A phenylalanine on one of the target's helices offers a broad aromatic face to an approaching binder, beside a stretch of strands and loops rich in backbone hydrogen-bonding groups. The target is a DUF1922 domain-containing protein from a Candidatus Bathyarchaeota archaeon, and the binder was a 116-residue nanobody. All structures and binding outcomes described here came from computation, and none was measured.

Target sequence: MGSTLIIACTRCGGLFLAADGQKTRTCPYCSTRVDVRKAKQVASAKSAFEASEILRDIKSKKGFSRE

Starting nanobody: EVKLVESGGGLVQPGGSLRLSCAASGSNSSLDVMGWYRQTPGKQRDLVADIFESGNAHYGDSVKGRFTISRDNTKNTVYLQMNSLKPEDTAVYYCYGVDYDYDPYWGQGTQVTVSS

Predicted complex (target, then binder):
Amino acid sequence: MGSTLIIACTRCGGLFLAADGQKTRTCPYCSTRVDVRKAKQVASAKSAFEASEILRDIKSKKGFSRE
Amino acid sequence: EVKLVESGGGLVQPGGSLRLSCAASGSNSSLDVMGWYRQTPGKQRDLVADIFESGNAHYGDSVKGRFTISRDNTKNTVYLQMNSLKPEDTAVYYCYGVDYDYDPYWGQGTQVTVSS
Repeated sequence: MGSTLIIACTRCGGLFLAADGQKTRTCPYCSTRVDVRKAKQVASAKSAFEASEILRDIKSKKGFSRE
Repeated sequence: EVKLVESGGGLVQPGGSLRLSCAASGSNSSLDVMGWYRQTPGKQRDLVADIFESGNAHYGDSVKGRFTISRDNTKNTVYLQMNSLKPEDTAVYYCYGVDYDYDPYWGQGTQVTVSS
């Protein structure tokens, strides 16, 4: 298990980071208080920097193309 | 745009201590994660530590037990307390952060030199 999780908000589906072991986190997009353990875990990484890179990559692939 | 400004670096004896600070300013200076990387000439940047807005922190293996990261969310400032410093800790220390869109920001770096 990595030390930083990429999770999807249980209400809006937006992707954001949470620390492994963090119980709750407020979604930065819709302000819902998300239970980290119940949220879908999309990926994990050893550091928040690494996790943020993965998240940016995921967002760019969902855009269907890159220039 | 967010600007990160480091301070607190310098020259210190082995076994000594230093405290680094990094303040974020600008139109969207609230950052999800703040942290520190360090780099010696000819090498890649290594993770020193990072910390979430929540206070959850992670450390690189070589500094665990000696360094402590903390942040003051009201000042958008991250601190690195470095104890039991060794010559191998000599490096340029870069403040880093990501905002809530996960765009990255880097500081200019502050030199830390551990030498007798």

Residues are numbered sequentially along each chain, not by an antibody scheme. In the starting model, the target's phenylalanine, Phe49, lay against the nanobody's Tyr37, Tyr96 and Trp106. CDR1 formed a salt bridge to target Arg25, CDR2 covered the region around target Thr4, Ala19 and Ala48, and CDR3 reached between a strand and the helix. Each variant carried substitutions in the nanobody and was compared with the reference, the best design up to that point, initially the starting sequence.

The first variant combined H58N in CDR2 with D103W in CDR3, and predicted affinity was essentially unchanged. His58 had hydrogen-bonded to the backbone of target Ser3, whereas Asn58 stayed against Ser3 and bonded to target Thr4, plausibly an even trade. Position 103 only grazed target Arg56 with either side chain. Neither substitution was kept.

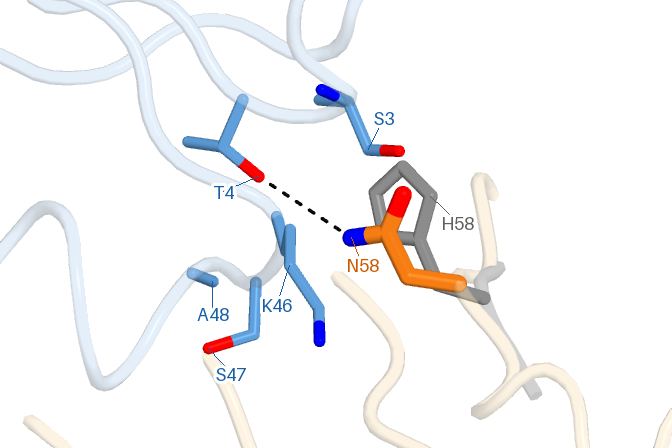
H58N near target Ser3, Thr4 and Ala48, with the old side chain in gray, the new one in orange and target residues in blue. Here and below, any dashes link polar atoms that lie close in one sampled model; the description keeps to bonds found in a majority of the models.

With Y102D and P104K, both in CDR3, predicted affinity decreased. Tyr102 had rested against target Phe16, Leu17, Ser52 and Leu55 and hydrogen-bonded to the Leu17 backbone. Aspartate kept only Leu55, adding a salt bridge to target Lys59. Lys104 paired with target Glu53 but came close to the like charge of target Arg56, and the binder's Tyr100 left target Pro28. The new salt bridges apparently could not repay these losses.

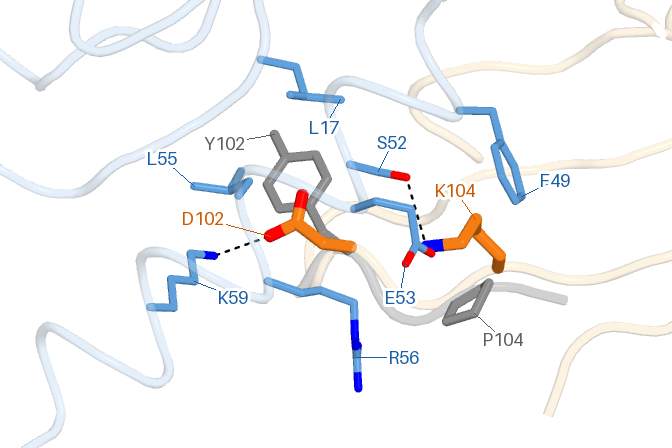
Y102D and P104K with target Leu17, Glu53, Leu55, Arg56 and Lys59.

D32V in CDR1 and F52S in CDR2 brought a large decrease in predicted affinity, and the complex could not be modelled reliably. Asp32 had formed the salt bridge to target Arg25, while Phe52 had covered target Thr4, Leu17, Ala18, Ala19 and Ala48. Valine has no charge and serine little reach, so either could have been responsible.

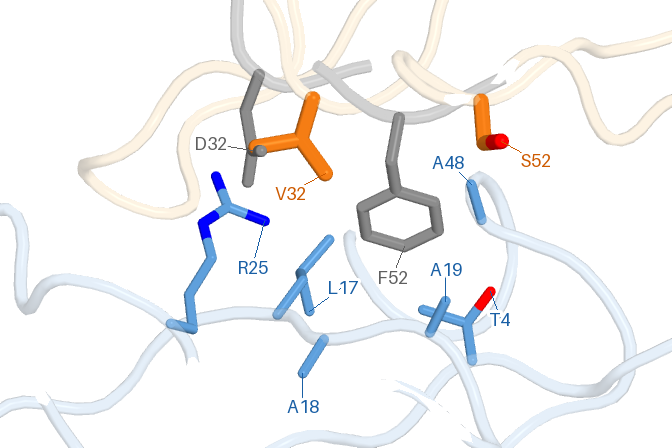
D32V and F52S with target Thr4, Ala19, Arg25 and Ala48.

When F52E was paired with Y96M in CDR3, predicted affinity increased sharply. Glu52 gave up the ring's contacts with target Leu17 and Ala18 but still lay along Thr4, Ala19 and Ala48, now hydrogen-bonding to Thr4 and the Ala19 backbone. This suggests a patch that suits a long side chain with a polar tip. Met96 remained against target Phe49, without tyrosine's bond to its backbone. Nearby, the binder's Glu53 gained a salt bridge to target Arg25, and its Asp50 and His58 settled against target Ala48 and Lys46, respectively. The gain belonged to the pair, and this variant became the reference.

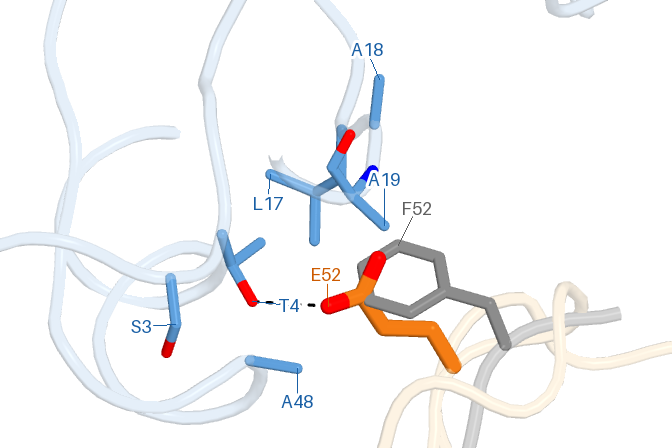
F52E among target Thr4, Leu17, Ala18, Ala19 and Ala48.

Predicted affinity decreased steeply with M34V in CDR1 and H58Q, leaving the binder's placement uncertain. Met34 had only brushed target Phe49, though it may have supported the nanobody's own fold. His58 had lain along target Lys46, Ser47 and Ala48, with hydrogen bonds to Thr4 and the Ala48 backbone, an arrangement that flexible glutamine may not have reproduced.

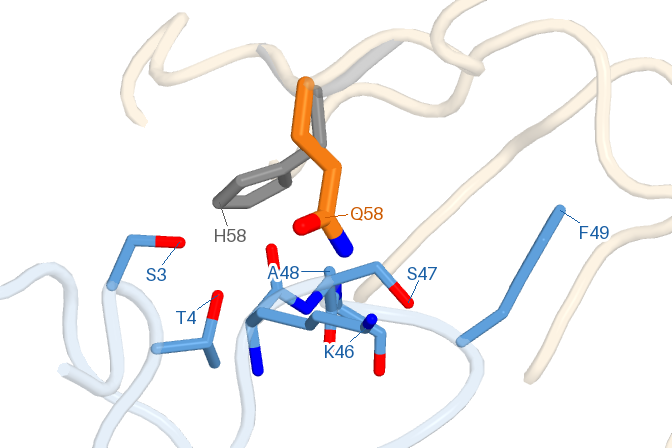
H58Q laid onto the earlier design's pose, near target Thr4, Lys46, Ser47 and Ala48.

The combination of D50T in CDR2 and P104Q also caused a large decrease in predicted affinity and gave no dependable model. Asp50 had accepted hydrogen bonds from the backbone of target Ala48 and Phe49, where the helix begins and exposed amide groups typically welcome a carboxylate. Threonine is shorter and neutral. Replacing Pro104, which had leaned on target Arg56, may also have loosened CDR3.

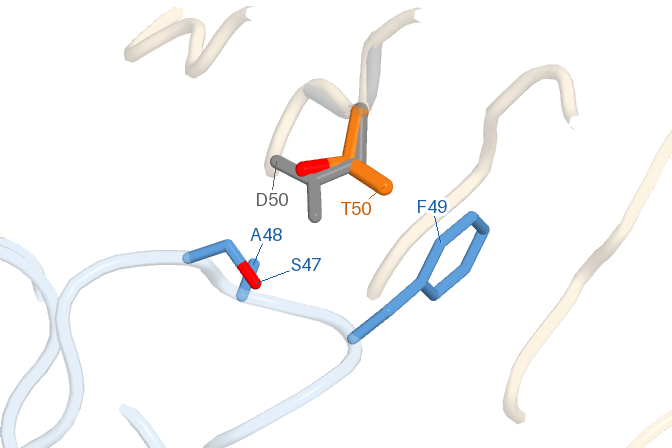
D50T laid onto the earlier design's pose, beside target Ser47, Ala48 and Phe49.

For H58Y with D101H in CDR3, predicted affinity increased. Tyr58 rested on target Lys46 and Ser47 but made neither of histidine's hydrogen bonds, and the binder's Tyr102 lost contact with target Ser52. Position 101 remained at the fringe of target Lys59. A larger ring may have fitted the loop better, but the contacts did not clearly explain the gain. Both substitutions joined F52E and Y96M in the new reference.

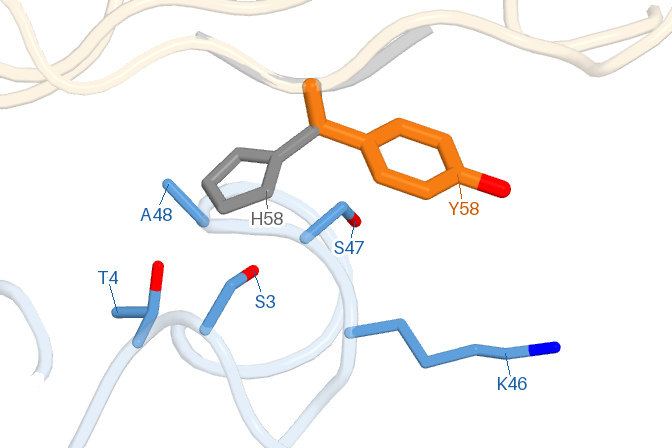
H58Y near target Thr4, Lys46, Ser47 and Ala48.

The neighboring CDR2 substitutions E52D and E53K decreased predicted affinity. Asp52, a methylene shorter than glutamate, lost the hydrogen bonds to target Thr4 and Ala19 and scarcely reached the latter. Lys53 could not pair with target Arg25 and found no stable partner, while the binder's Asn56 lost its bond to the backbone of target Ser3. Both length and charge probably mattered.

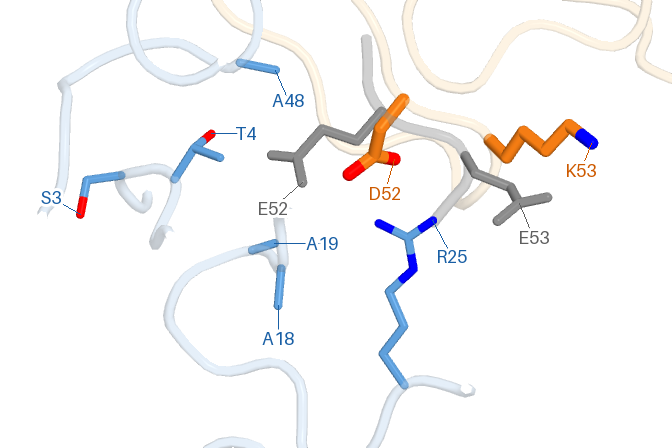
E52D and E53K with target Thr4, Ala19, Arg25 and Ala48.

M96Y and H101D restored two starting residues, and predicted affinity decreased. Tyr96 touched target Phe49 as methionine had, and Asp101 only skimmed target Tyr29 and Lys59. The clearest loss was indirect: the binder's Asp50 no longer hydrogen-bonded to target Ser47. Flexible methionine may have let the neighboring residues seat better, although position 101 could also have contributed.

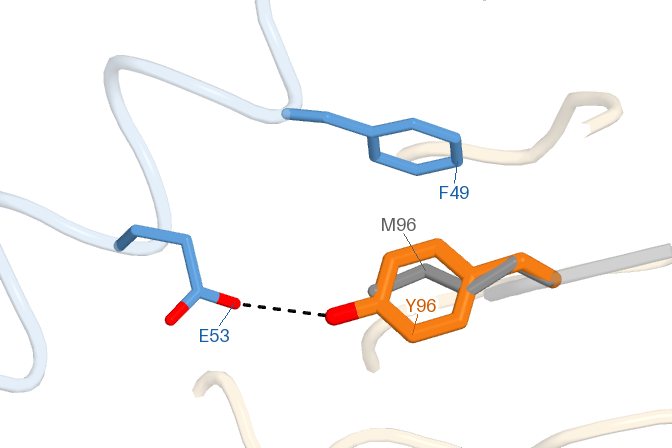
M96Y beside target Phe49 and Glu53.

A large decrease in predicted affinity followed D50L with Y102D, for which no trustworthy binding mode emerged. Leucine could not supply Asp50's hydrogen bonds to target Ser47, Ala48 and Phe49. Aspartate, in turn, lacked the ring that Tyr102 had set against target Phe16, Leu17 and Leu55. Each site had received roughly the chemistry that seemed to suit the other.

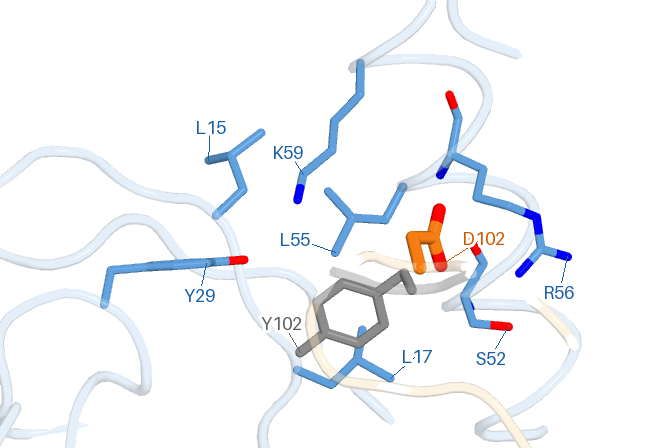
Y102D laid onto the earlier design's pose, near target Leu17, Leu55 and Lys59.

The variant carrying Y58Q and the CDR3 substitution V98S showed a steep decrease in predicted affinity, with its orientation unresolved. It gave up the ring that had covered target Lys46 and Ser47, along with the small nonpolar side chain against target Ser52. Glutamine at 58 had again accompanied a large loss, though never on its own.

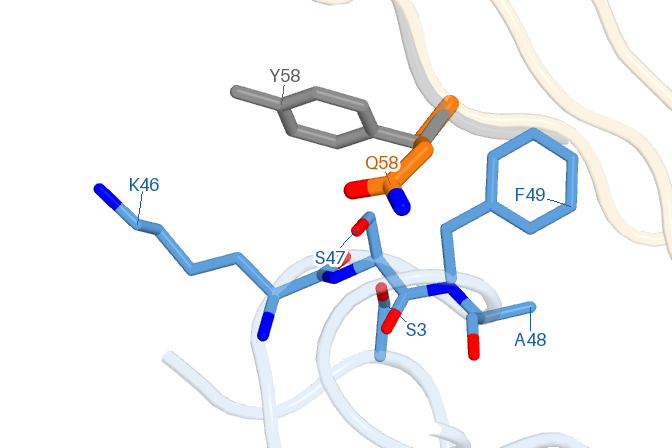
Y58Q laid onto the earlier design's pose, near target Lys46, Ser47 and Ala48.

With D50Q and N56Y in CDR2, predicted affinity decreased greatly and the complex could not be placed with confidence. Glutamine can hydrogen-bond, but it lacks the charge and short reach that seemed to fit Asp50 to the start of the target helix. Asn56 had bonded to the backbone of target Ser3 and touched target Ala19, a spot that tyrosine may have crowded.

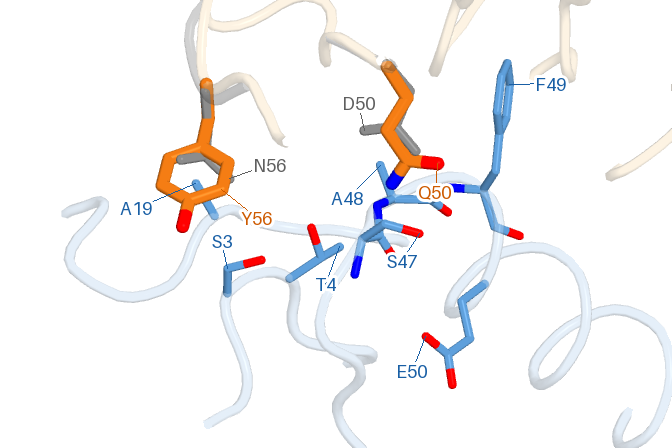
D50Q and N56Y laid onto the earlier design's pose, with target Ser3, Ala19, Ala48 and Phe49.

E52F together with Y102F decreased predicted affinity and shifted the binder on the target. Phe52 touched target Thr4, Ala18 and Ala19 without glutamate's hydrogen bonds. Phe102 kept the nonpolar contacts and added target Pro28, but lost the bonds to target Leu17 and Arg56. The binder's Val33 and Leu47 slid off target Phe49, and its Asp50 lost the bond to target Ser47, suggesting that the polar groups had helped hold the interface in register.

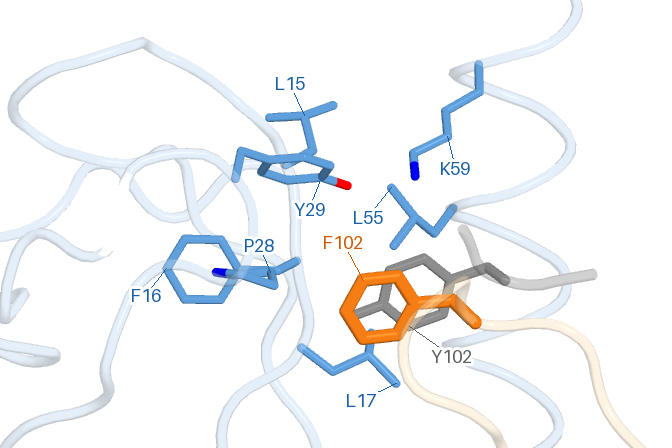
Y102F among target Phe16, Leu17, Pro28 and Leu55.

Pairing D32I with Y102F led to a large decrease in predicted affinity and no reliable structure. Isoleucine could not form the salt bridge to target Arg25, and phenylalanine had no hydroxyl for the backbone of target Leu17. As with D32V, a nonpolar residue at 32 coincided with a severe loss.

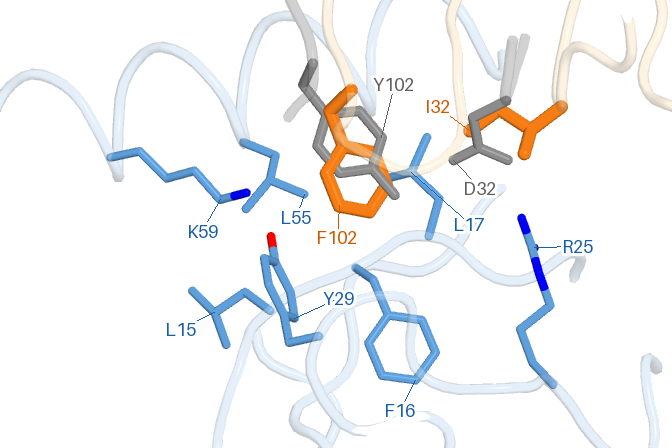
D32I and Y102F with target Leu17, Arg25 and Leu55.

Predicted affinity likewise decreased sharply for Y58I with Y102F, and the binding geometry was left in doubt. Besides the missing hydroxyl at 102, branched isoleucine probably made a poor replacement for the flat ring against target Lys46 and Ser47.

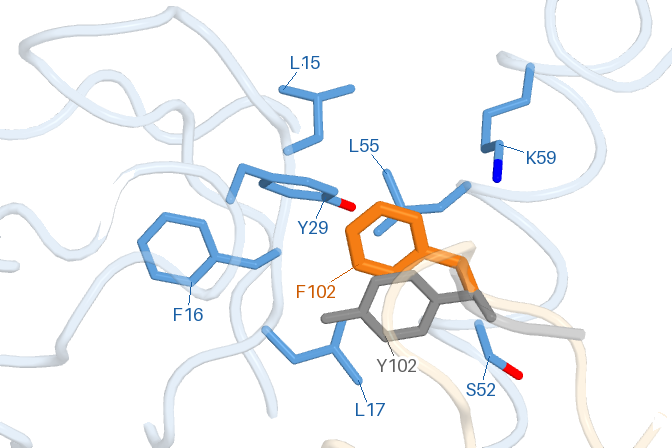
Y102F near target Phe16, Leu17 and Leu55.

Y102F and P104K gave a decrease in predicted affinity. Phe102 gained contacts along the target helix, at Ser52, Arg56 and Lys59, but lost target Phe16 and the hydrogen bond to Leu17. Lys104 exchanged proline's contact with target Arg56 for a salt bridge to target Glu53, which once more did not make up the difference.

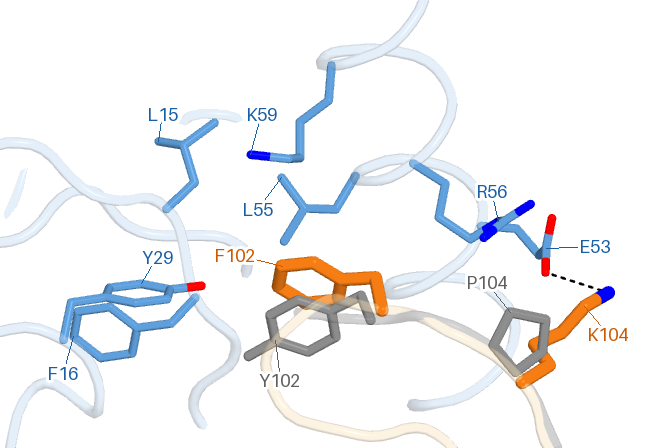
Y102F and P104K with target Phe16, Glu53, Leu55 and Arg56.

Y58F and Y102F each removed only a hydroxyl, and predicted affinity decreased. Both rings kept their neighbors: target Lys46 and Ser47 for Phe58, and target Phe16, Leu17 and Leu55 for Phe102. The evident loss was the hydrogen bond from position 102 to the backbone of target Leu17, making it the likeliest cause, although an effect at 58 could not be excluded.

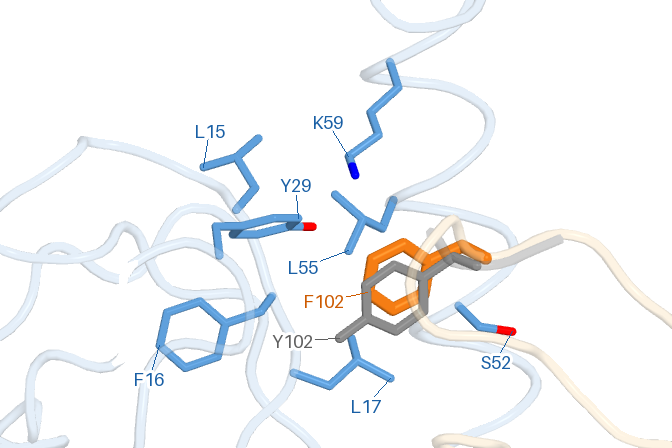
Y102F beside target Phe16, Leu17, Tyr29 and Leu55.

When M96Y accompanied Y102F, the decrease in predicted affinity was large. Tyr96 still met target Phe49, and Phe102 kept its nonpolar neighbors but no longer hydrogen-bonded to target Leu17 or Arg56. The result was consistent with a preference for methionine at 96, though the contacts did not fully account for its size.

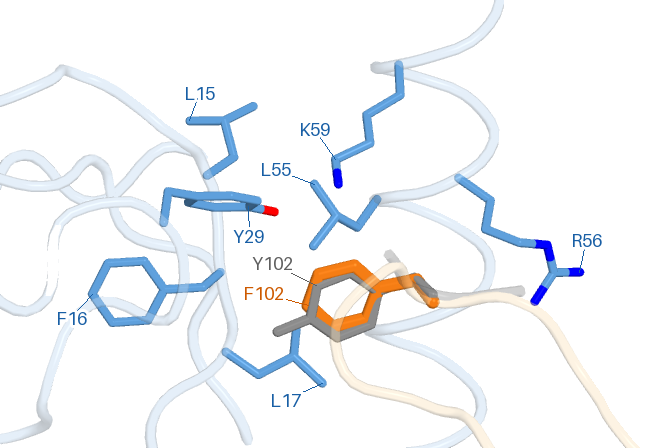
Y102F with target Phe16, Leu17, Leu55 and Arg56.

The best design overall carried F52E, H58Y, Y96M and D101H. Its interface was modelled with confidence, and its predicted affinity was far higher than that of the starting nanobody.

Final nanobody: EVKLVESGGGLVQPGGSLRLSCAASGSNSSLDVMGWYRQTPGKQRDLVADIEESGNAYYGDSVKGRFTISRDNTKNTVYLQMNSLKPEDTAVYYCMGVDYHYDPYWGQGTQVTVSS

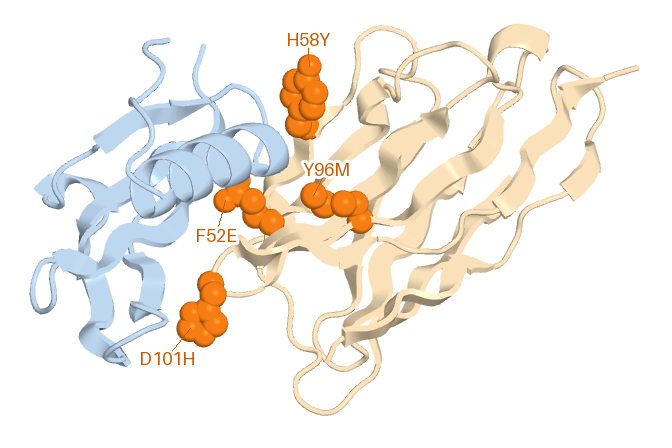
The whole final complex, with the target in pale blue, the binder in pale orange and the side chains that differ from the start as orange spheres.

Because substitutions came in pairs, the preferences of individual positions remain inferences. The predictions favor a nonpolar cradle for target Phe49, built from the binder's Val33, Tyr37, Leu47 and Met96, with an acidic CDR2 beside it. There they favor Asp50 at the start of the target helix, a full-length glutamate at 52 to reach target Thr4 and Ala19, and a small polar Asn56 by target Ser3. Acids at binder positions 32 and 53 suit target Arg25, and Tyr58 suits the target loop at Lys46 and Ser47. In CDR3, they favor Tyr102, with its ring among target Phe16, Leu17 and Leu55 and its hydroxyl on the Leu17 backbone, supported by Val98 and Pro104 against the helix.

The predictions disfavor removing the charge at 32 or 50, reversing it at 53, shortening the side chain at 52, placing glutamine or isoleucine at 58, and returning to tyrosine at 96. They also argue against giving up either the ring or the hydroxyl at 102, or Pro104, even where the replacement forms a new salt bridge.